Student: What surface does this nanobody cover on its target, an Immunity 53 family protein from Fibrella?

Tutor: It lies across a set of strands and their adjoining loops, where aromatic and aliphatic side chains mix with polar and acidic ones. Every structure here is computed, and every judgment about binding comes from those models, with no measurement behind it.

Student: The target sequence is MNELQSTLQWISDWFKVNCDGDWEHENQIMIQTISNPGWLLTVDLSDTTLENIEREETFDNSETDWYFYTISEKKFTGSGDLSKLPSLLYAFQENALLSQE

The starting nanobody is QVQLQESGGGLVQAGGSLRLSCAASGSDGIILEMGWYRQAPGKLRELVAAIFSPGFKIYADSVKGRFTISRDNAKNTVYLQMNSLKAEDTAVYYCNALDLGDDSVSDYWGQGTQVTVSS

Folding the sequences together gives this model.
């Protein structure tokens, strides 16, 4: 299984661990393209190990090579150019793993 | 539904400066991103600059160092300070906003304001 496939499986398992019959109806992972052009990834973090984390990372090399994310107010919000969806997913996974230590 | 009102376009000599403003109203959620795009006659609409809600900014390579985007979150207003203007900056400039709702992001566009740079 390649790194991206492993990360997608891990994210699915992370979501499953947080399901309790109610949480999954009010909390979601959203992936959407945006006009810049780019990707948007949001993850609702209420009642998870990430809900009190405050963090920000930015990278800005060029108009076609950029991303950022924030974790704040019980939400992961990240965006990047069209090549950055894997980077955003890896960033979410890394933060979630650190929060479990 | 978000409405965008642009102002500040006009005629300016090369080397001059101009400041565009765009106010957003009608959002029930979070305006994730506000930005400026431009379209010259016969060309495709292109990104000029965008600012995301945490303050992260992106710029087209052609305007870096000359243009500055900023945002007043209290007013949901974005500004584009355009310095060292060149003839090739002549275009209709469109304000854009990305409104984050519960299930998706929606794009909104202003009507455009003309910027003309004369030599």
């Amino acid at each position: 299984m390649n790194e991206l496939q492993s990360t997608l499986q891990w994210i699915s398992d992370w979501f499953k661990v947080n399901c309790d019959g109610d949480w999954e109806h009010e909390n979601q992972i959203m992936i959407q393209t945006i006009s810049n052009p780019g990707w948007l990834l949001t993850v609702d973090l209420s009642d998870t190990t990430l809900e009190n984390i405050e963090r920000e990372e930015t990278f800005d090399n060029s108009e076609t090579d950029w991303y950022f994310y924030t974790i704040s107010e019980k939400k992961f919000t990240g965006s990047g150019d069209l090549s950055k969806l894997p980077s955003l997913l890896y960033a979410f996974q890394e933060n979630a793993l650190l929060s479990q230590e | 539904q978000v409405q965008l009102q642009e102002s500040g376009g006009g005629l300016v000599q090369a080397g001059g400066s101009l400041r565009l403003s765009c106010a957003a109203s009608g959002s029930d959620g979070i305006i994730l991103e506000m930005g400026w795009y431009r379209q010259a006659p016969g060309k495709l609409r292109e990104l000029v600059a965008a600012i995301f809600s945490p303050g992260f900014k992106i710029y087209a390579d052609s305007v870096k160092g000359r243009f500055t985007i900023s945002r007043d979150n209290a007013k949901n207003t974005v500004y584009l300070q355009m310095n060292s203007l060149k003839a090739e900056d002549t275009a209709v400039y469109y304000c854009n906003a990305l409104d984050l709702g519960d299930d998706s992001v929606s794009d909104y566009w202003g009507q455009g304001t003309q910027v003309t740079v004369s030599s």

Numbering runs sequentially along each chain, without an antibody scheme, and the parent sequence is the best design so far. What happens if the binder changes leucine 32 to phenylalanine in CDR1 and phenylalanine 56 to lysine in CDR2?

Tutor: That mutant is predicted to bind worse. Phe32 extends from the target's Leu40 to Phe68, Thr77 and Ser79. Lys56 forms a salt bridge with the target's Asp60 and stays against Trp66 and Phe68, but loses Thr58 and Phe59. Some hydrogen bonds elsewhere disappear too. The charge pair may be poor compensation for a ring.

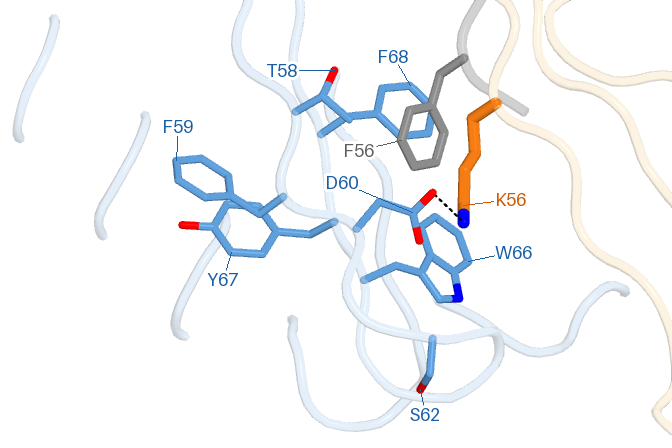
Phenylalanine 56 to lysine near the target's Asp60, Trp66 and Phe68, with the old side chain gray, the new one orange and target residues blue. Each close-up shows one of several predicted models, with close polar atoms joined by dashes; a bond that most other predictions lack is treated as absent in the text.

Student: And leucine 32 to phenylalanine alone?

Tutor: It is predicted to bind better and becomes the parent sequence. Leucine reaches only the target's Leu40, while the broader ring also covers Phe68 and Thr77, probably burying more nonpolar surface. That points to the lysine as the previous mutant's liability.

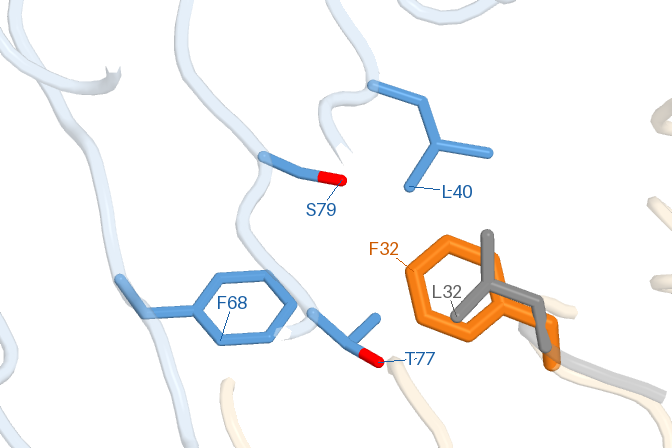
Leucine 32 to phenylalanine, with the target's Leu40, Phe68 and Thr77.

Student: What about glycine 29 to serine, phenylalanine 32 to tyrosine and aspartate 107 to glutamate?

Tutor: Predicted binding is better again, and all three carry forward. Tyr32 keeps the ring's contacts and adds a hydrogen bond to the target's Ser79. Glu107 in CDR3 preserves the hydrogen bond to the target's Ser35, and position 29 still has no lasting contact. The hydroxyl is a plausible explanation, though its contribution isn't isolated.

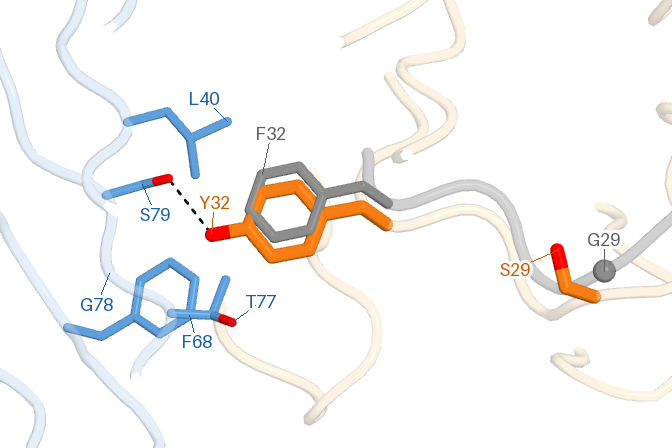
Phenylalanine 32 to tyrosine and glycine 29 to serine, with the target's Leu40, Phe68 and Ser79.

Student: In CDR3, what does aspartate 103 to asparagine do?

Tutor: Predicted binding is about the same, so the parent sequence stays. Aspartate only grazes the target's Gln28 and Met30, whereas asparagine rests against Gln28 and hydrogen-bonds to it. At the interface's edge, that bond may simply replace one with water.

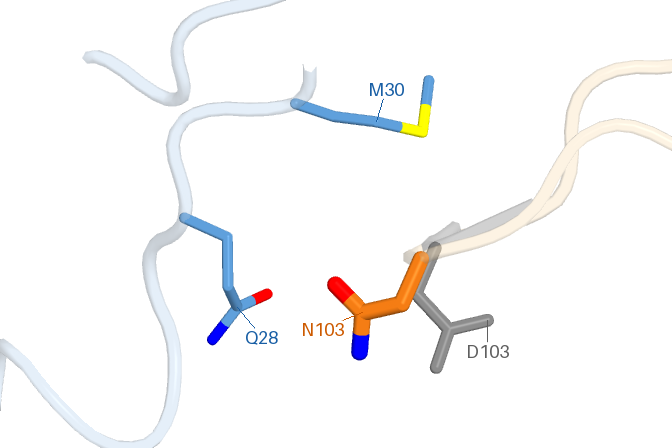
Aspartate 103 to asparagine, beside the target's Gln28 and Met30.

Student: Suppose we take phenylalanine 52 to asparagine and aspartate 103 to serine.

Tutor: This mutant is predicted to bind far worse. In CDR2, Phe52 lies against the target's Trp66, Phe68 and Ser79, and asparagine retains only Phe68. The binder's Tyr32 and Pro54 both lose that target ring, and its Glu33 loses a hydrogen bond to the target's Asn36. Position 103 remains peripheral, so I suspect the missing phenylalanine.

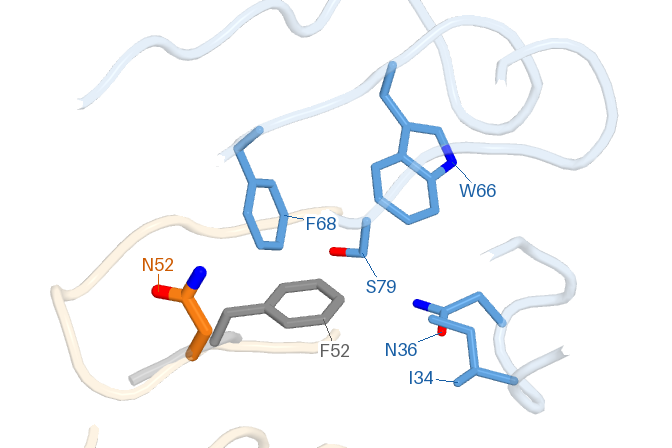
Phenylalanine 52 to asparagine, near the target's Trp66, Phe68 and Ser79.

Student: How about tyrosine 32 to histidine, phenylalanine 52 to serine and aspartate 102 to histidine?

Tutor: The prediction is far worse binding, with no reliable placement of the nanobody, so the new contacts can't be read. In the parent sequence, Asp102 only brushes the target's Gln28, while Tyr32 and Phe52 both meet its Phe68. Replacing both with smaller polar residues may remove too much support.

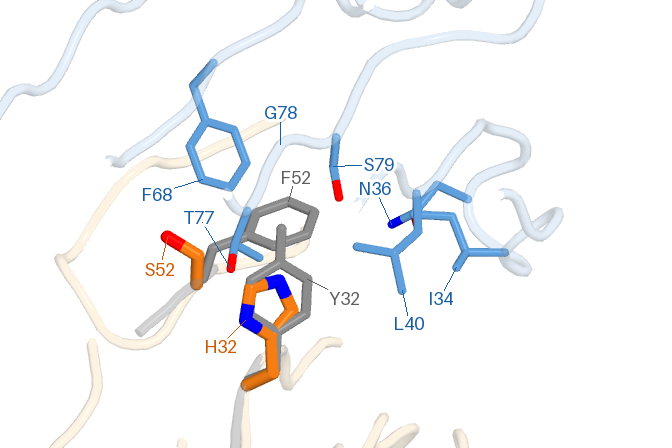
Tyrosine 32 to histidine and phenylalanine 52 to serine, overlaid on the parent sequence's pose near the target's Leu40, Phe68 and Ser79.

Student: What comes of proline 54 to phenylalanine with aspartate 103 to glutamate?

Tutor: The pair is predicted to bind worse. Pro54 in CDR2 touches the target's Phe68 and Thr70, but the larger phenylalanine keeps only Thr70. Glu103 hardly reaches the target's Gln28. A bulky, flat ring may fit poorly at 54, although the mutations aren't separated.

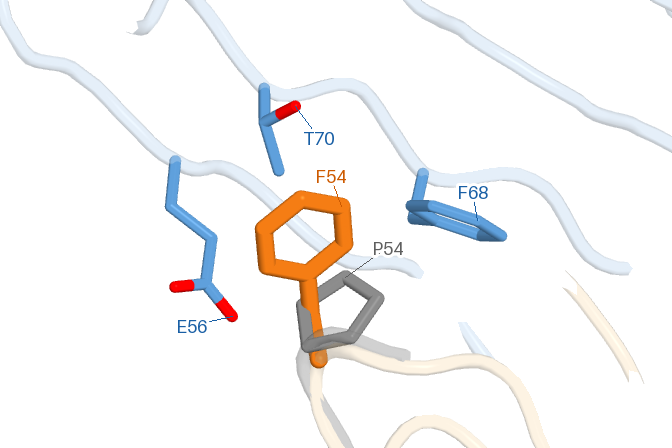
Proline 54 to phenylalanine, with the target's Glu56, Phe68 and Thr70.

Student: And phenylalanine 56 to tyrosine?

Tutor: Far worse binding is predicted. Tyrosine still meets the target's Thr58, Asp60, Trp66 and Phe68, but loses Phe59, while the binder's Tyr32 loses Phe68. The hydroxyl may crowd a snug site or lack a polar partner, though such modest contact changes don't fully explain so large a drop.

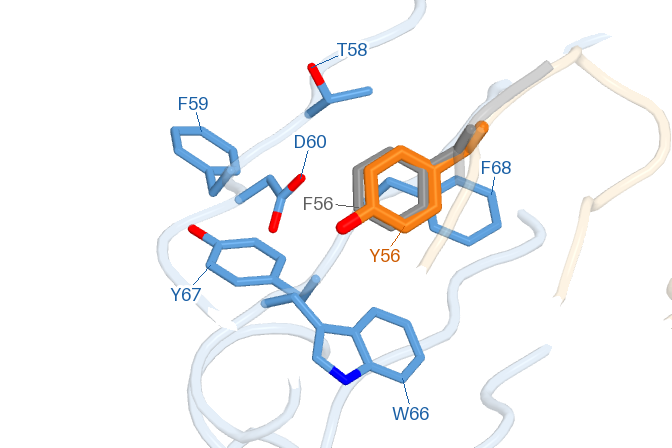
Phenylalanine 56 to tyrosine, among the target's Thr58, Phe59, Asp60, Trp66 and Phe68.

Student: Back in CDR3, what about leucine 100 to histidine?

Tutor: It is predicted to bind worse. Leucine skims the target's Leu40 and Thr77, and histidine skims Leu40, Thr42 and Lys75. The binder's Val105 even regains a backbone hydrogen bond to the target's Gln32. The contacts offer no clear explanation, though greater polarity beside Leu40 could matter.

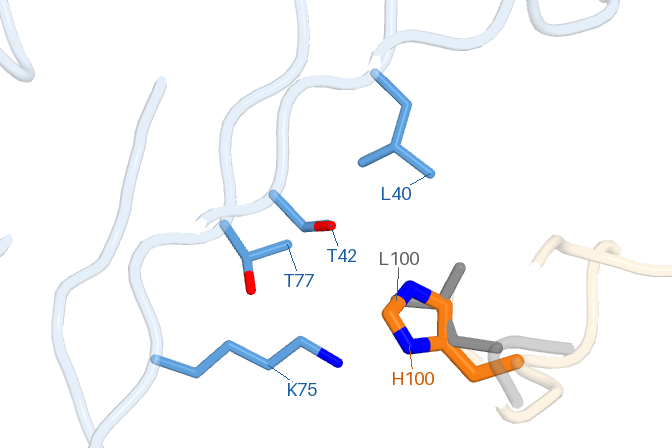
Leucine 100 to histidine, near the target's Leu40, Thr42, Lys75 and Thr77.

Student: How do phenylalanine 52 to leucine, leucine 98 to isoleucine and glycine 101 to histidine fare together?

Tutor: They give worse predicted binding. Leu52 holds the target's Phe68 but gives up Trp66 and Ser79, and the binder's Tyr32, Pro54 and Phe56 also shed contacts. In CDR3, position 98 still touches the target's Ile34, and 101 remains at the fringe near its Lys75. Hydrophobicity at 52 seems insufficient without the ring's reach.

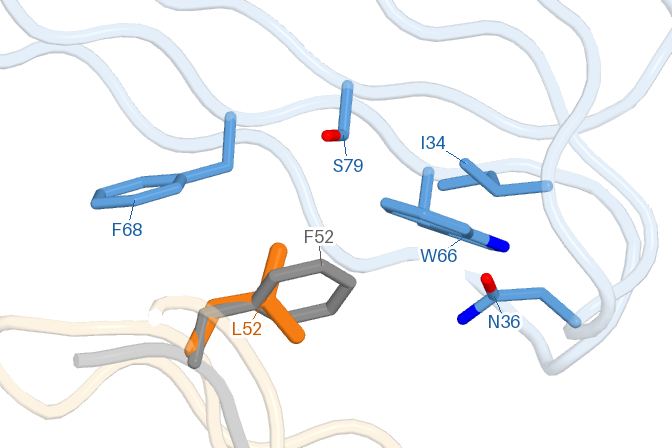
Phenylalanine 52 to leucine, with the target's Trp66, Phe68 and Ser79.

Student: What if we combine phenylalanine 52 to threonine with phenylalanine 56 to glutamine?

Tutor: That mutant is predicted to bind far worse. Gln56 hydrogen-bonds to the target's Thr58 and Thr70 and to its backbone at Glu57 and Tyr69. Yet both mutated positions lose the target's Trp66, and the binder's Tyr32 loses Leu40, Phe68 and Ser79. The new polar bonds apparently cannot replace the aromatic packing.

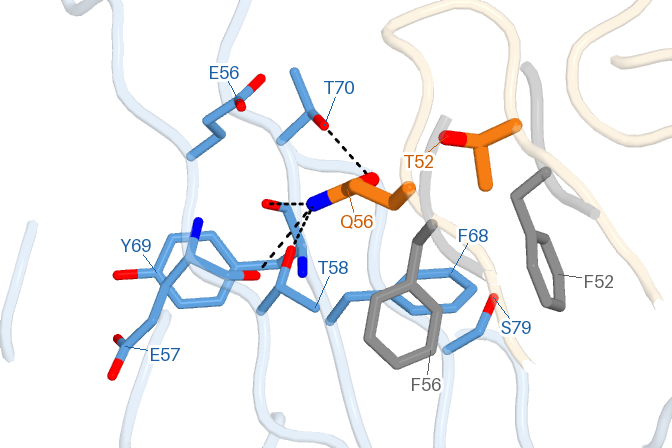
Phenylalanine 56 to glutamine and phenylalanine 52 to threonine, with the target's Thr58, Phe68 and Thr70.

Student: Consider leucine 98 to isoleucine, leucine 100 to phenylalanine and aspartate 103 to serine.

Tutor: Predicted binding is essentially unchanged, and none is kept. Ile98 maintains contact with the target's Ile34, Phe100 settles against its Leu40 and Thr42, and Ser103 stays marginal. The binder's Glu107 adds a hydrogen bond to the target's Ser35 backbone. These extra contacts bring no evident net gain.

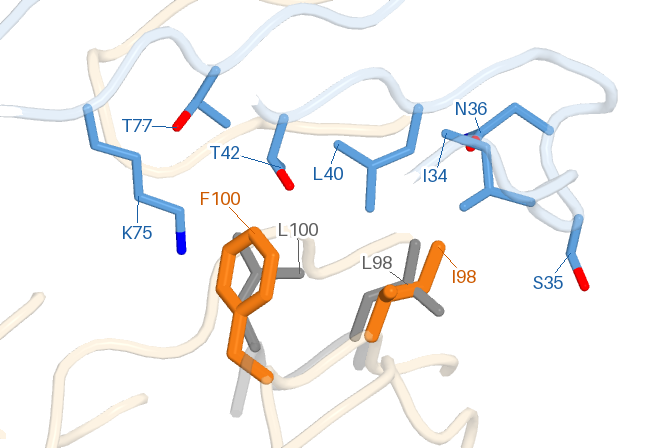
Leucine 100 to phenylalanine and leucine 98 to isoleucine, near the target's Ile34, Leu40 and Thr42.

Student: What does phenylalanine 56 to isoleucine give?

Tutor: It gives far worse predicted binding. Isoleucine keeps the target's Thr58 and Phe68 but misses Phe59, Asp60 and Trp66, and the binder's Glu33 loses its bond to the target's Asn36. A short, branched side chain probably cannot span this site.

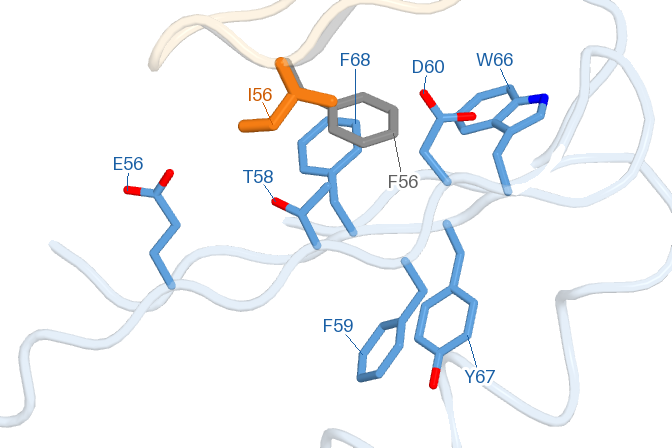
Phenylalanine 56 to isoleucine, with the target's Thr58, Phe59, Trp66 and Phe68.

Student: And tyrosine 32 to leucine, the starting residue?

Tutor: The mutant is predicted to bind far worse. Leucine touches only the target's Leu40, surrendering Phe68, Thr77 and the hydrogen bond to Ser79. As a lone mutation, it confirms that the models favor an aromatic residue here.

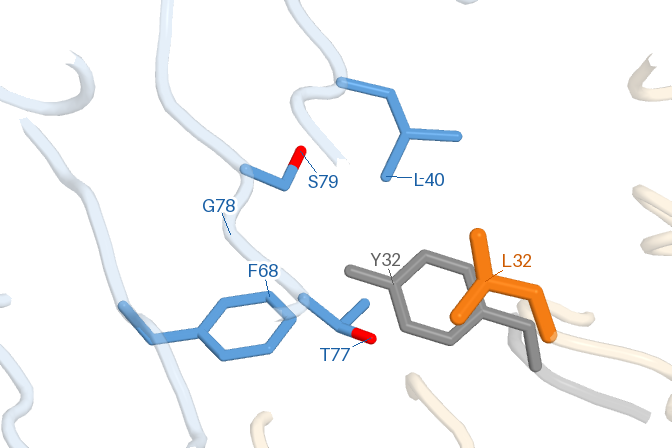
Tyrosine 32 to leucine, with the target's Leu40, Phe68, Thr77 and Ser79.

Student: How about lysine 57 to alanine with leucine 98 to isoleucine?

Tutor: The mutant is predicted to bind about as well as the parent sequence, which stays. Position 57 in CDR2 makes only glancing contact with the target's Asp60 either way, so its charge seems dispensable. Ile98 again sits against the target's Ile34.

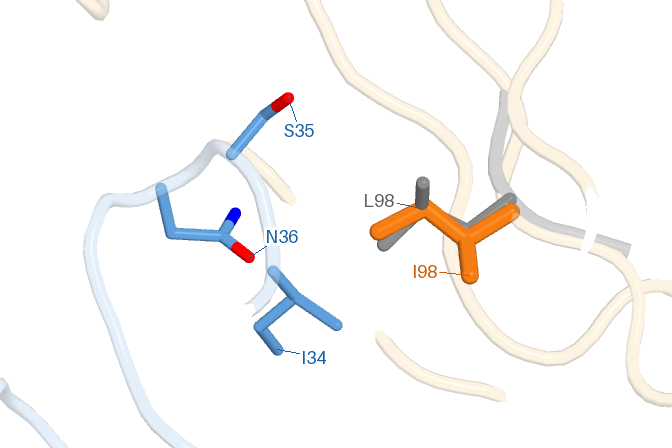
Leucine 98 to isoleucine, beside the target's Ile34, Ser35 and Asn36.

Student: Next door in CDR2, what about isoleucine 58 to valine?

Tutor: There is no real change in predicted binding, and it isn't adopted. Valine keeps the target's Trp66 but loses Asn36, which the binder's framework Leu47 now touches. That exchange may offset the shorter side chain.

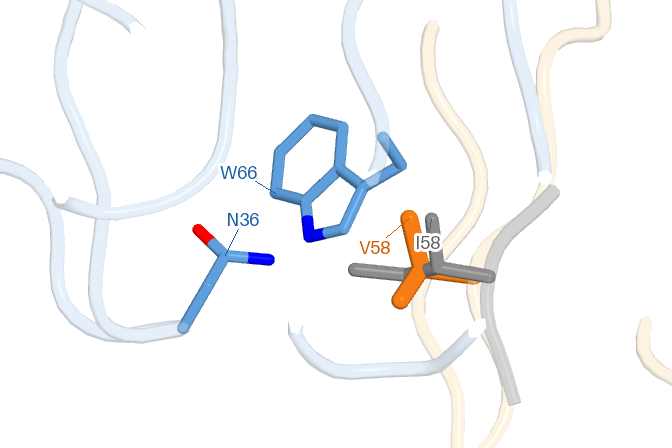
Isoleucine 58 to valine, with the target's Asn36 and Trp66.

Student: What happens with phenylalanine 56 to tyrosine plus glycine 101 to alanine?

Tutor: Predicted binding is far worse. As before, Tyr56 loses the target's Phe59, and the binder's Tyr32 loses the target's Phe68. Ala101 gives up a faint contact with the target's Lys75. Tyrosine alone causes a similar drop, making it the likely cause.

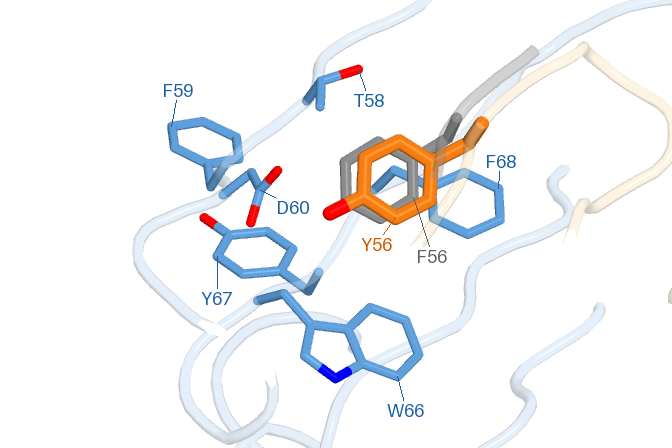
Phenylalanine 56 to tyrosine, near the target's Phe59, Asp60, Trp66 and Phe68.

Student: And proline 54 to isoleucine with isoleucine 58 to leucine?

Tutor: This pair is predicted to bind better and becomes the parent sequence. Ile54 retains the target's Phe68 and Thr70 and also reaches its Glu56. Leu58 keeps the target's Trp66 while releasing Asn36. A branched aliphatic residue may fill the space at 54 better than proline or phenylalanine, but neither mutation can be credited alone.

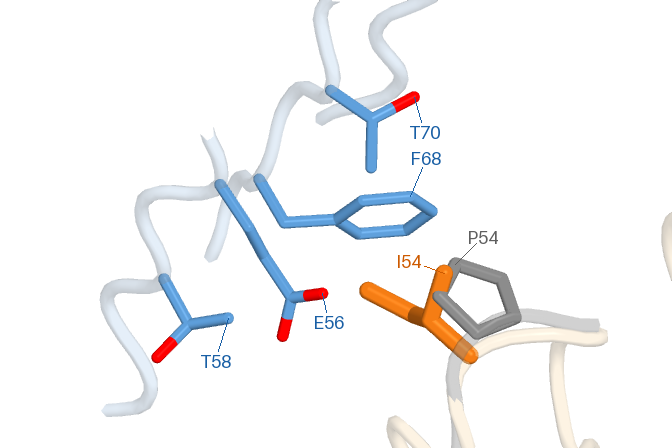
Proline 54 to isoleucine, with the target's Glu56, Phe68 and Thr70.

Student: What about tyrosine 32 to asparagine, tyrosine 59 to aspartate and leucine 100 to alanine?

Tutor: Together they are predicted to bind far worse. Asn32 merely brushes the target's Thr77, losing Leu40, Phe68 and Ser79. Ala100 remains marginal, as does Asp59 in CDR2, though it puts a negative charge near the target's Glu63. The lost ring at 32 is the likeliest cause, given the leucine result.

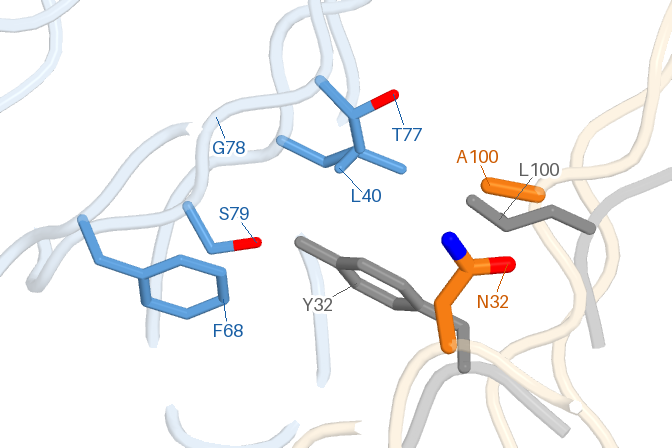
Tyrosine 32 to asparagine and leucine 100 to alanine, near the target's Leu40, Phe68, Thr77 and Ser79.

Student: Which design comes out best overall?

Tutor: The one that adds Ser29, Tyr32, Ile54, Leu58 and Glu107 to the starting nanobody. It has a confidently modelled interface and is predicted to bind far better than the start. Its sequence is QVQLQESGGGLVQAGGSLRLSCAASGSDSIIYEMGWYRQAPGKLRELVAAIFSIGFKLYADSVKGRFTISRDNAKNTVYLQMNSLKAEDTAVYYCNALDLGDDSVSEYWGQGTQVTVSS

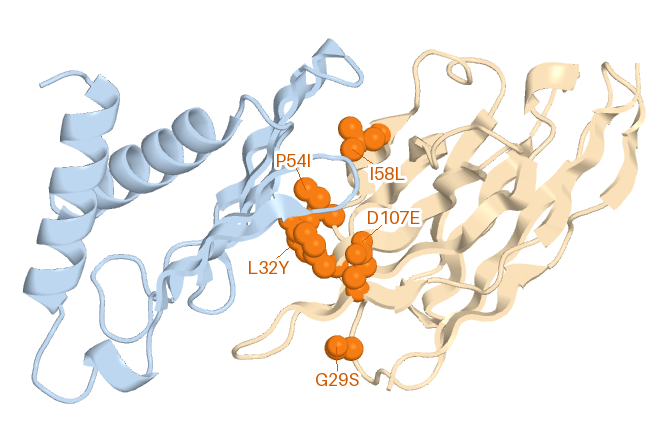
The final complex, with the target pale blue, the binder pale orange and side chains that differ from the start as orange spheres.

Student: So what does this target want from a binder?

Tutor: The predictions favor aromatic rings gathered around the target's Phe68, with neighboring Trp66 also covered. On the binder, that means phenylalanine at 52 and 56, and a ring at 32, where tyrosine also hydrogen-bonds to the target's Ser79. Medium aliphatic side chains suit binder positions 54, 58 and 98. Around them, the binder's Glu33, Tyr37 and Glu107 hydrogen-bond to the target's Ser35 and Asn36, although their necessity is untested.

The models argue against smaller or strongly polar replacements for the three rings, even when these offer a salt bridge or new hydrogen bonds. They also disfavor tyrosine at binder position 56, histidine at 100 and possibly phenylalanine at 54. Binder positions 57 and 103 appear tolerant, with little predicted gain from the changes tried there.